Client: The target is an anti-sigma factor antagonist from Pseudomonadota: MTMEIQDADSVTVFTPIGRLDSNSSAGAEKQVAERIGAGAKRIVFDFSRLDYVSSAGLRVILMAAKQLRPLGGKLAICCMNAQIRDVFEMSGLLSLLVICDSRDAATSSVAG

The starting nanobody, with residues numbered sequentially along the chain: EVQLVESGGGLVQAGGSLRLSCVASGIRNGNSLYAWYRQPPGNERDWVATIVIFTGLQADSVKGRFTVSRDNAKNTLYLQMNSLEPEDTATYYCWDDQHKIWGQGTLVTVSS

Co-folded model of the target and the binder:
Amino acid sequence: MTMEIQDADSVTVFTPIGRLDSNSSAGAEKQVAERIGAGAKRIVFDFSRLDYVSSAGLRVILMAAKQLRPLGGKLAICCMNAQIRDVFEMSGLLSLLVICDSRDAATSSVAG
Amino acid sequence: EVQLVESGGGLVQAGGSLRLSCVASGIRNGNSLYAWYRQPPGNERDWVATIVIFTGLQADSVKGRFTVSRDNAKNTLYLQMNSLEPEDTATYYCWDDQHKIWGQGTLVTVSS
């Protein structure tokens, strides 16, 4: 599993590729935590290249949200496929997180 | 075979408390995402709470009153329900996202 990271202005976009599961989540979590620790406060997760997410993968998102809260940071997720959207729906996360249809919408939501 | 068995339901007066249990059997790895849902009489199944590893999330309608937790040594998911209201009357189900299975449900009746 690979995750691309792009910075533009004050928004950091994480684009995980393939599967975010128990095998890949620890690495992804560390990369995200390091960028937030280095000062990234406006985070987008772009799921356009993500095929699958497990409970371990969801923890990456939740830990990022937890880390951002004391910093006054913002987080949005975009471009979920139907299978991933079902996981977020069944877990209740669709009602608790900012979910957008496009990268542009997600970027705007966290930029203010 | 993976099975989920809910228990702890019953009749309780408004303002009272119950603790529901969901025991997972036949599961070798207990790191699945688990959720509680409820189905009021004549209505659809509604999301109540989710636990991702050890992080609990709750629907707004029960926030502050319900708490989800787990005991991995016992393969058991719990829902602590406080300050119960008649609107909480429903059959409560647990959901295992990894195996895509529901339990058989436990009935909670809250009388006014």
């Amino acid at each position: 599993m690979t995750m691309e990271i792009q910075d533009a202005d004050s928004v950091t976009v994480f684009t995980p590729i393939g599967r975010l599961d128990s095998n890949s989540s620890a690495g992804a979590e560390k990369q995200v935590a390091e960028r937030i620790g280095a000062g990234a406060k406006r985070i987008v997760f772009d799921f356009s290249r993500l095929d699958y997410v497990s409970s371990a993968g969801l923890r990456v998102i939740l830990m990022a949200a937890k880390q951002l809260r004391p910093l006054g940071g913002k987080l949005a997720i975009c471009c979920m496929n139907a299978q991933i959207r079902d996981v977020f729906e069944m877990s209740g996360l669709l009602s608790l997180l900012v979910i957008c249809d496009s990268r542009d919408a997600a970027t705007s939501s966290v930029a203010g | 075979e993976v099975q989920l068995v809910e228990s702890g339901g019953g009749l309780v007066q408004a303002g009272g408390s119950l603790r529901l249990s969901c025991v997972a059997s036949g599961i070798r790895n207990g790191n699945s995402l688990y959720a509680w849902y409820r189905q009021p009489p004549g209505n659809e199944r509604d999301w109540v709470a989710t636990i991702v590893i050890f992080t609990g999330l709750q629907a707004d309608s029960v926030k502050g009153r319900f708490t989800v937790s787990r005991d991995n040594a016992k393969n058991t998911l719990y829902l602590q329900m406080n300050s119960l209201e008649p609107e909480d009357t429903a059959t409560y189900y647990c959901w295992d996202d990894q195996h895509k299975i529901w339990g058989q449900g436990t009935l909670v009746t809250v009388s006014s």

Consultant: Every structure and binding outcome here comes from prediction, and nothing is measured.

Client: What happens with V to L at position 52 of the nanobody?

Consultant: V52, in CDR2, rests against the target's S55 and L62. With leucine, predicted affinity falls sharply, and no reliable bound structure emerges. Leucine is also hydrophobic but reaches farther, so the space may be too tight for it.

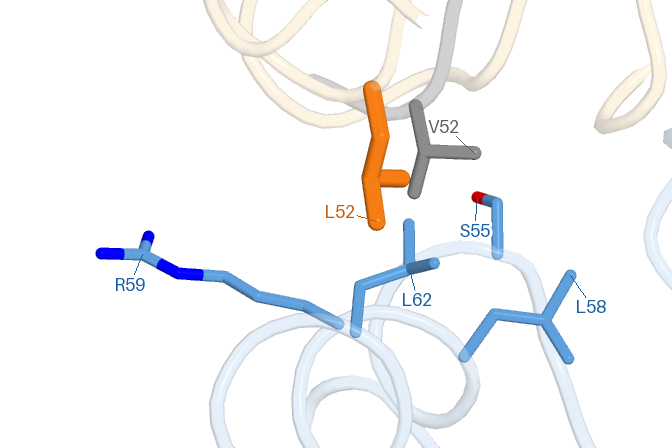
V to L at position 52 near target S55, L58, R59 and L62, with the old side chain gray, the new one orange and the target's residues blue. The close-ups each come from a single predicted structure, whose polar contacts are dashed; some don't hold up in repeat predictions, and the text doesn't count them.

Client: And W to F at position 95?

Consultant: W95, in CDR3, lies against the target's M90. The variant comes out far behind in the prediction, with no dependable docking. Methionine pairs well with aromatic rings, and the smaller ring may cover it less fully.

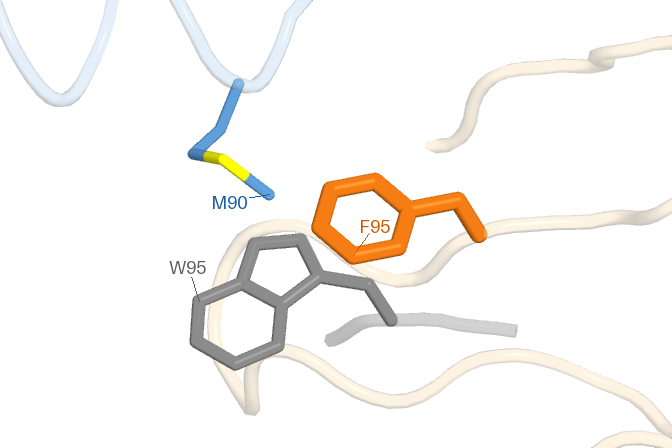
W to F at position 95, with target M90.

Client: What about S to N at position 32?

Consultant: S32, in CDR1, only grazes the target's S55. Predicted affinity is lower with asparagine, and the binder's placement becomes uncertain. A larger side chain might disturb this loop.

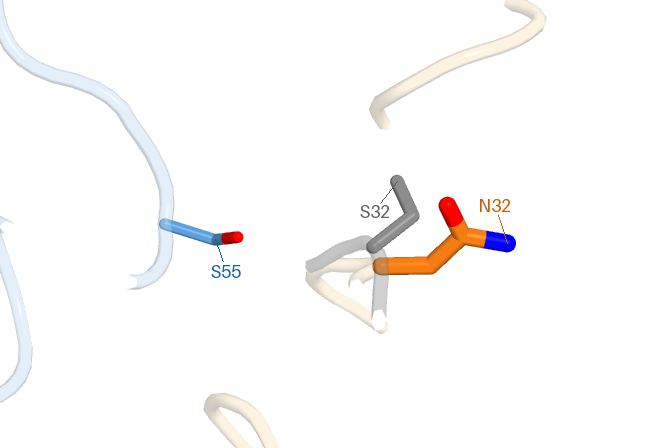
S to N at position 32, beside target S55.

Client: Suppose we combine N to R at position 31 with S to T at position 32.

Consultant: N31 makes a backbone hydrogen bond to the target's S55, which S32 just brushes. The pair is predicted to weaken binding greatly, and no convincing complex forms. Both mutations add bulk to CDR1, but their effects cannot be separated.

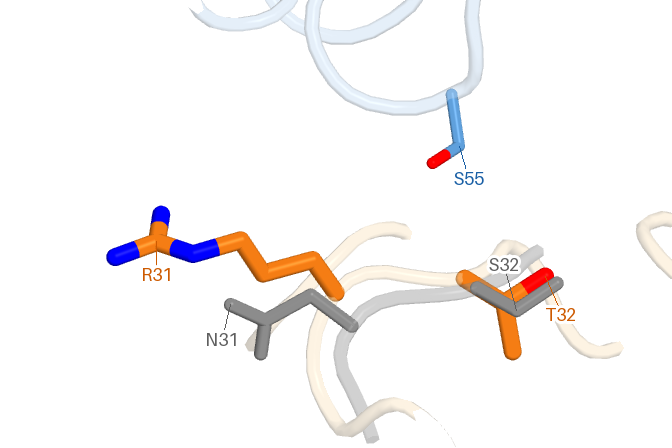
N to R at position 31 and S to T at position 32, near target S55.

Client: How about S to G at position 32 with Q to Y at position 58?

Consultant: S32 has its faint contact with the target's S55, and Q58, in CDR2, hardly reaches the target's L96. This variant comes out ahead in the prediction and becomes the template. G32 and Y58 make the same marginal contacts, so the interface does not explain the gain. Glycine may let CDR1 bend more comfortably, but neither mutation can be credited alone.

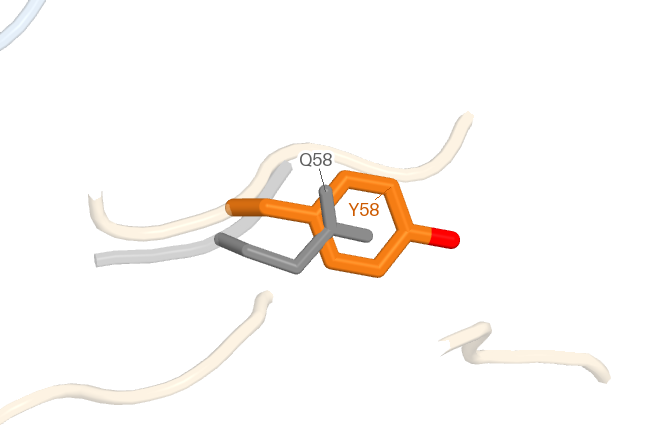
Q to Y at position 58, with no target residue close enough to be drawn.

Client: What does F to E at position 54 do?

Consultant: F54, in CDR2, has no consistent contact with the target. Predicted affinity rises, and E54 joins the template. The glutamate only skims the target's R59, but trading an idle hydrophobic ring for a negative charge near an arginine is plausibly favorable.

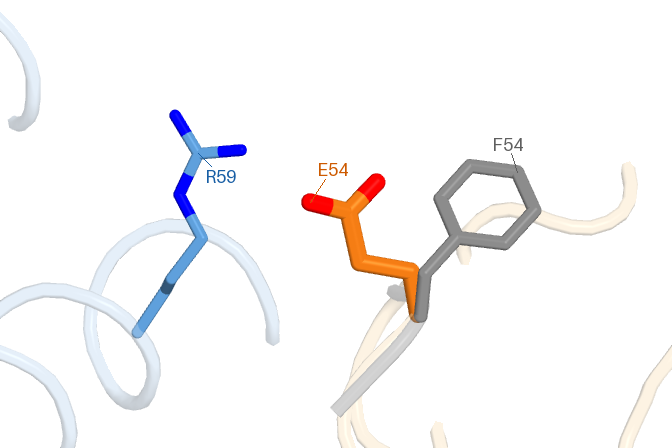
F to E at position 54, with target R59.

Client: And I to D at position 53?

Consultant: I53, in CDR2, sits against the target's S55, A56 and R59. Aspartate comes out far behind in the prediction. It forms a salt bridge with R59, but the packing disappears, as does the backbone hydrogen bond from binder N31 to target S55. The charge pair apparently cannot repay what this short side chain gives up.

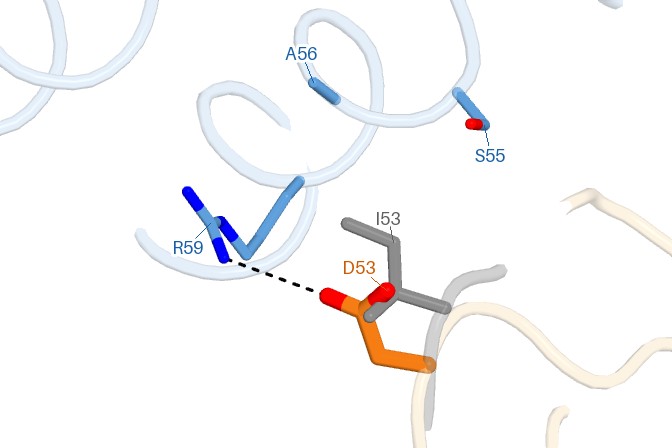
I to D at position 53, with target S55, A56 and R59.

Client: What about V to Y at position 52 together with Y to V at position 58?

Consultant: V52 contacts the target's S55 and L62, while Y58 is barely within reach of its L96. Predicted affinity is much lower, and the model finds no trustworthy pose. Crowding at 52 would fit the leucine result, though losing Y58 may contribute too.

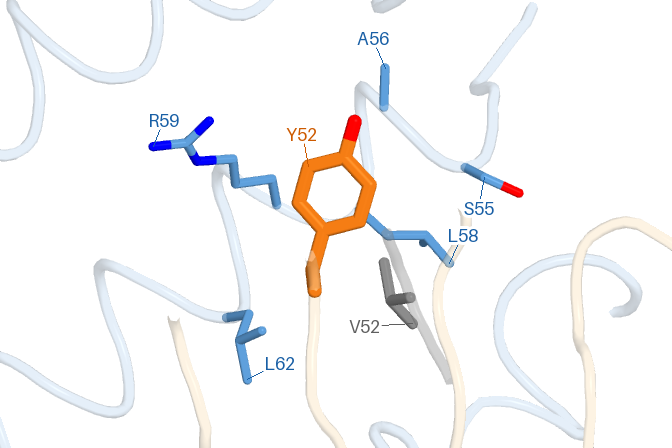
V to Y at position 52, among target S55, A56, L58, R59 and L62.

Client: Take N to G at position 31 plus L to F at position 57.

Consultant: N31 has the backbone hydrogen bond to the target's S55, and L57, in CDR2, nestles among its L62, L93 and L96. Together the mutations are predicted to weaken binding considerably. G31 makes no lasting contact, and F57 keeps L62 and L96 but misses L93. Binder V52 picks up target R59, while binder T50 stops packing against target S91 and binder I53 leaves target S55. The interface seems to shift, and either mutation could be responsible.

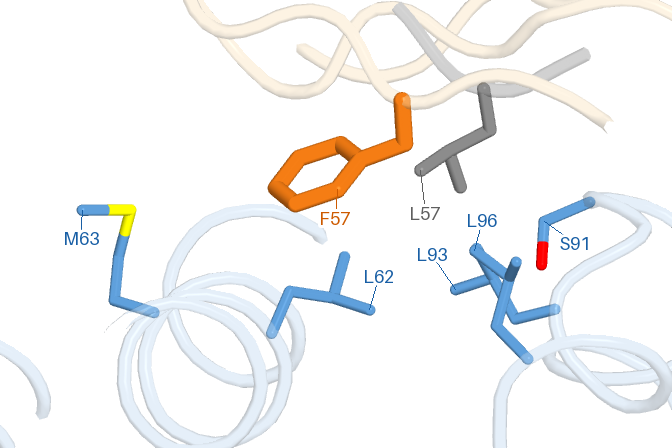
L to F at position 57, with target L62, M63, S91, L93 and L96.

Client: How does K to H at position 100 fare?

Consultant: K100, in CDR3, lightly touches the target's V87. Predicted affinity falls. H100 has no stable contact, and binder I53 loses its packing against target S55. The long, positive lysine may suit the vicinity of the target's acidic D86, although it shows no salt bridge there.

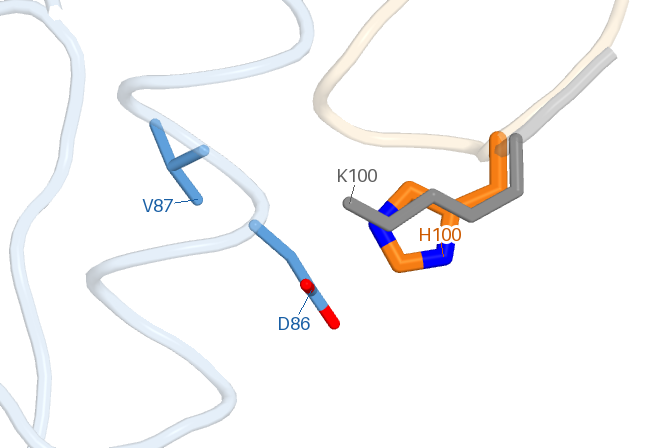
K to H at position 100, near target D86 and V87.

Client: And I to E at position 53?

Consultant: The isoleucine lies against the target's S55, A56 and R59. Predicted affinity is essentially unchanged, so the template keeps I53. Glutamate preserves all that packing and adds a salt bridge to R59, plus hydrogen bonds to S55 and the A56 backbone. Its extra methylene probably lets it pack where aspartate cannot, while the cost of taking a charge out of water may cancel the new bonds.

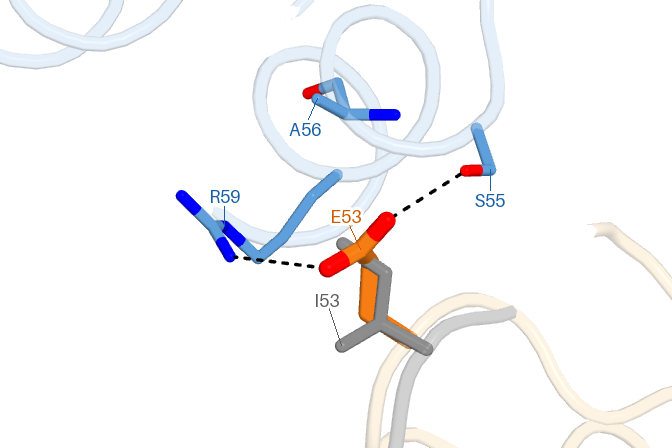
I to E at position 53, with target S55, A56 and R59.

Client: What about T to F at position 55?

Consultant: The binder's T55, in CDR2, scarcely meets the target's L62. Phenylalanine is predicted to strengthen binding and is carried into the template. Its ring lies across the target's R59, L62, M63 and K66, and binder E54 now packs against R59 and forms a salt bridge with it. The ring probably buries a helical surface that threonine leaves open, including the hydrocarbon stems of arginine and lysine.

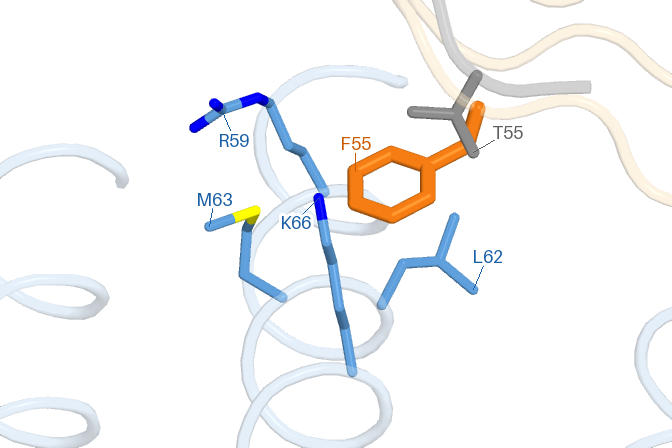
T to F at position 55, with target R59, L62, M63 and K66.

Client: What happens with Q to D at position 98?

Consultant: Q98, in CDR3, makes no regular contact with the target. The variant comes out behind in the prediction. D98 makes none either, yet binder V52 loses target L62, and binder F55 loses target R59 and K66. The effect seems indirect, and the contacts do not reveal its cause.

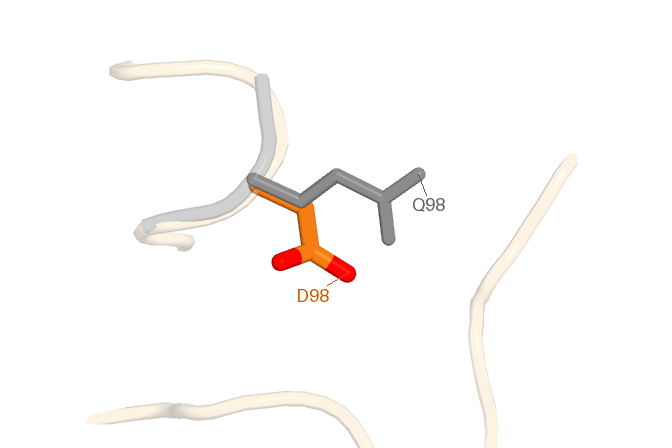
Q to D at position 98, with no target residue near enough to be drawn.

Client: And V to K at position 52?

Consultant: In the template, valine still rests on the target's S55 and L62. Predicted affinity falls steeply, leaving no credible binding arrangement. Lysine brings length and a charge near the target's positive R59. Since uncharged replacements also fare poorly, size is the likelier common problem.

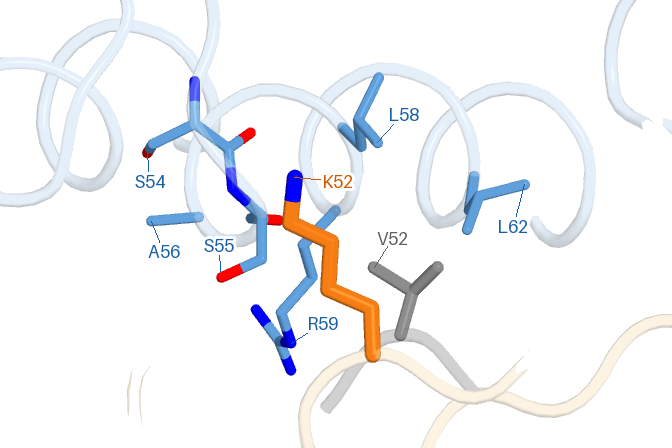
V to K at position 52, overlaid on the template's pose, with target S54, S55, A56, L58, R59 and L62.

Client: What does L to F at position 57 do on its own?

Consultant: L57 meets the target's L62, L93 and L96. Predicted affinity is far lower. F57 touches all three leucines, but binder I53 no longer packs against target S55, nor binder E54 against target R59. The rigid ring may push the rest of CDR2 out of place, which would also fit the earlier variant containing it.

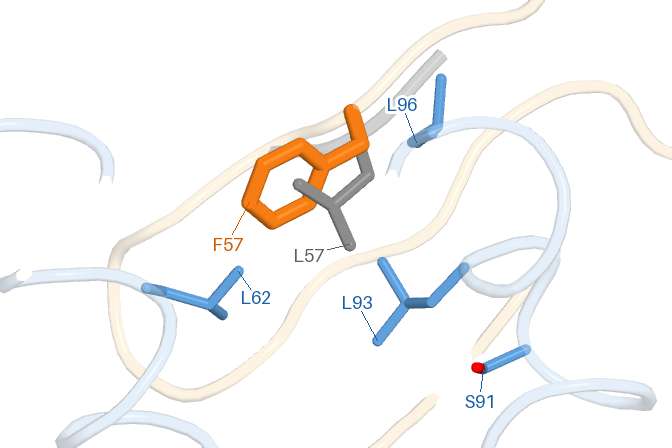
L to F at position 57, with target L62, S91, L93 and L96.

Client: How does W to F at position 95 behave in the present template?

Consultant: W95 still lies against the target's M90. The mutation is predicted to weaken binding, though less severely than in the starting design. This time the complex holds together and F95 contacts M90. The improved template may cushion the change, but the broader tryptophan ring still seems the better partner.

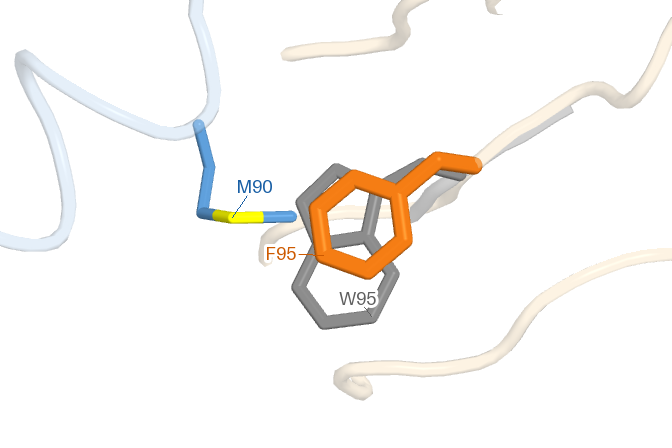
W to F at position 95, beside target M90.

Client: What about T to Q at position 50?

Consultant: T50, in CDR2, packs against the target's S91 and hydrogen-bonds to its backbone. Glutamine comes out well behind in the prediction, without a reliable pose. It can make hydrogen bonds too, but is probably too long for a spot so near the target's main chain.

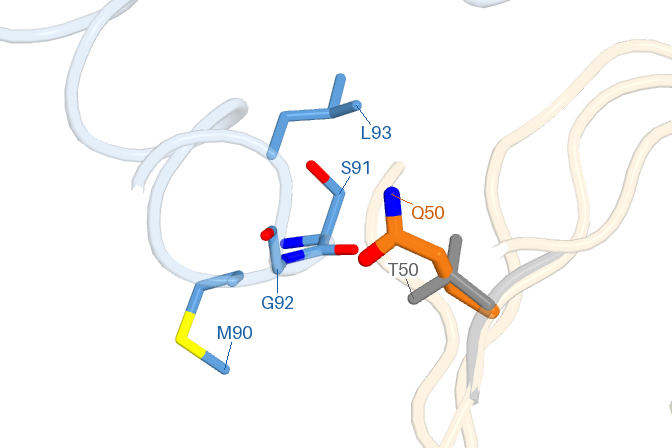
T to Q at position 50, overlaid on the template's pose, with target M90, S91, G92 and L93.

Client: And L to Q at position 33 with I to M at position 53?

Consultant: L33, in CDR1, contacts the target's S91, and I53 now rests on its S55 and R59. Predicted affinity falls a long way, and the docking is uncertain. Glutamine may put a polar group where nonpolar packing is needed, and methionine is floppier than isoleucine, but this variant cannot tell those causes apart.

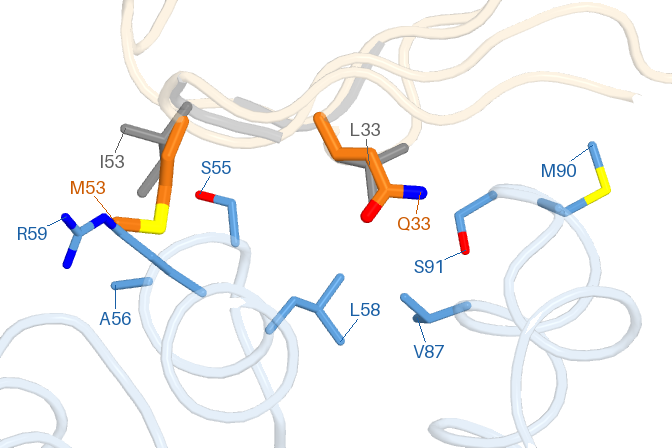
L to Q at position 33 and I to M at position 53, overlaid on the template's pose, with target S55, A56, L58, R59, V87, M90 and S91.

Client: Which design is best overall?

Consultant: The template carrying S to G at position 32, F to E at position 54, T to F at position 55 and Q to Y at position 58. It comes out far ahead of the start in the prediction, with a confidently modelled interface.

Its sequence is: EVQLVESGGGLVQAGGSLRLSCVASGIRNGNGLYAWYRQPPGNERDWVATIVIEFGLYADSVKGRFTVSRDNAKNTLYLQMNSLEPEDTATYYCWDDQHKIWGQGTLVTVSS

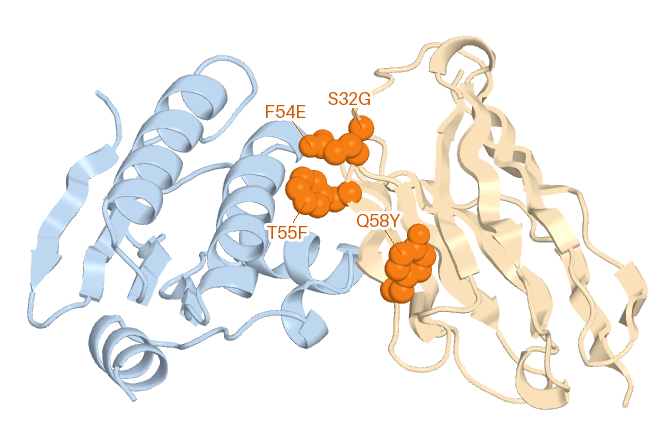
The whole final complex, with the target pale blue, the binder pale orange and side chains that differ from the start as orange spheres.

Client: So what does this target want from a binder?

Consultant: The predictions favor a close fit over a mostly helical surface. The target's M90 is covered by aromatics: binder W95 and the framework's Y37 and W102, with tryptophan preferred to phenylalanine at 95. Binder Y37 also hydrogen-bonds to the M90 backbone, and binder W47 and T50 to that of target S91, against which binder L33 packs. Binder W47 and L57 cover the target's L96, and N31 makes a backbone hydrogen bond to target S55.

Along the target helix from S55 to K66, the predictions favor a compact valine at binder position 52, a side chain able to pack at 53, glutamate at 54 facing R59, and an aromatic ring at 55. Glycine at 32 and tyrosine at 58 are supported only as a pair.

They disfavor longer or bulkier side chains at binder positions 50, 52 and 57, and a salt bridge bought at the expense of packing, as with aspartate at 53. Even the peripheral Q98 and K100 are preferred to the replacements tried. The predicted gains come from positions that start with little or no contact, while the well-packed ones are best kept.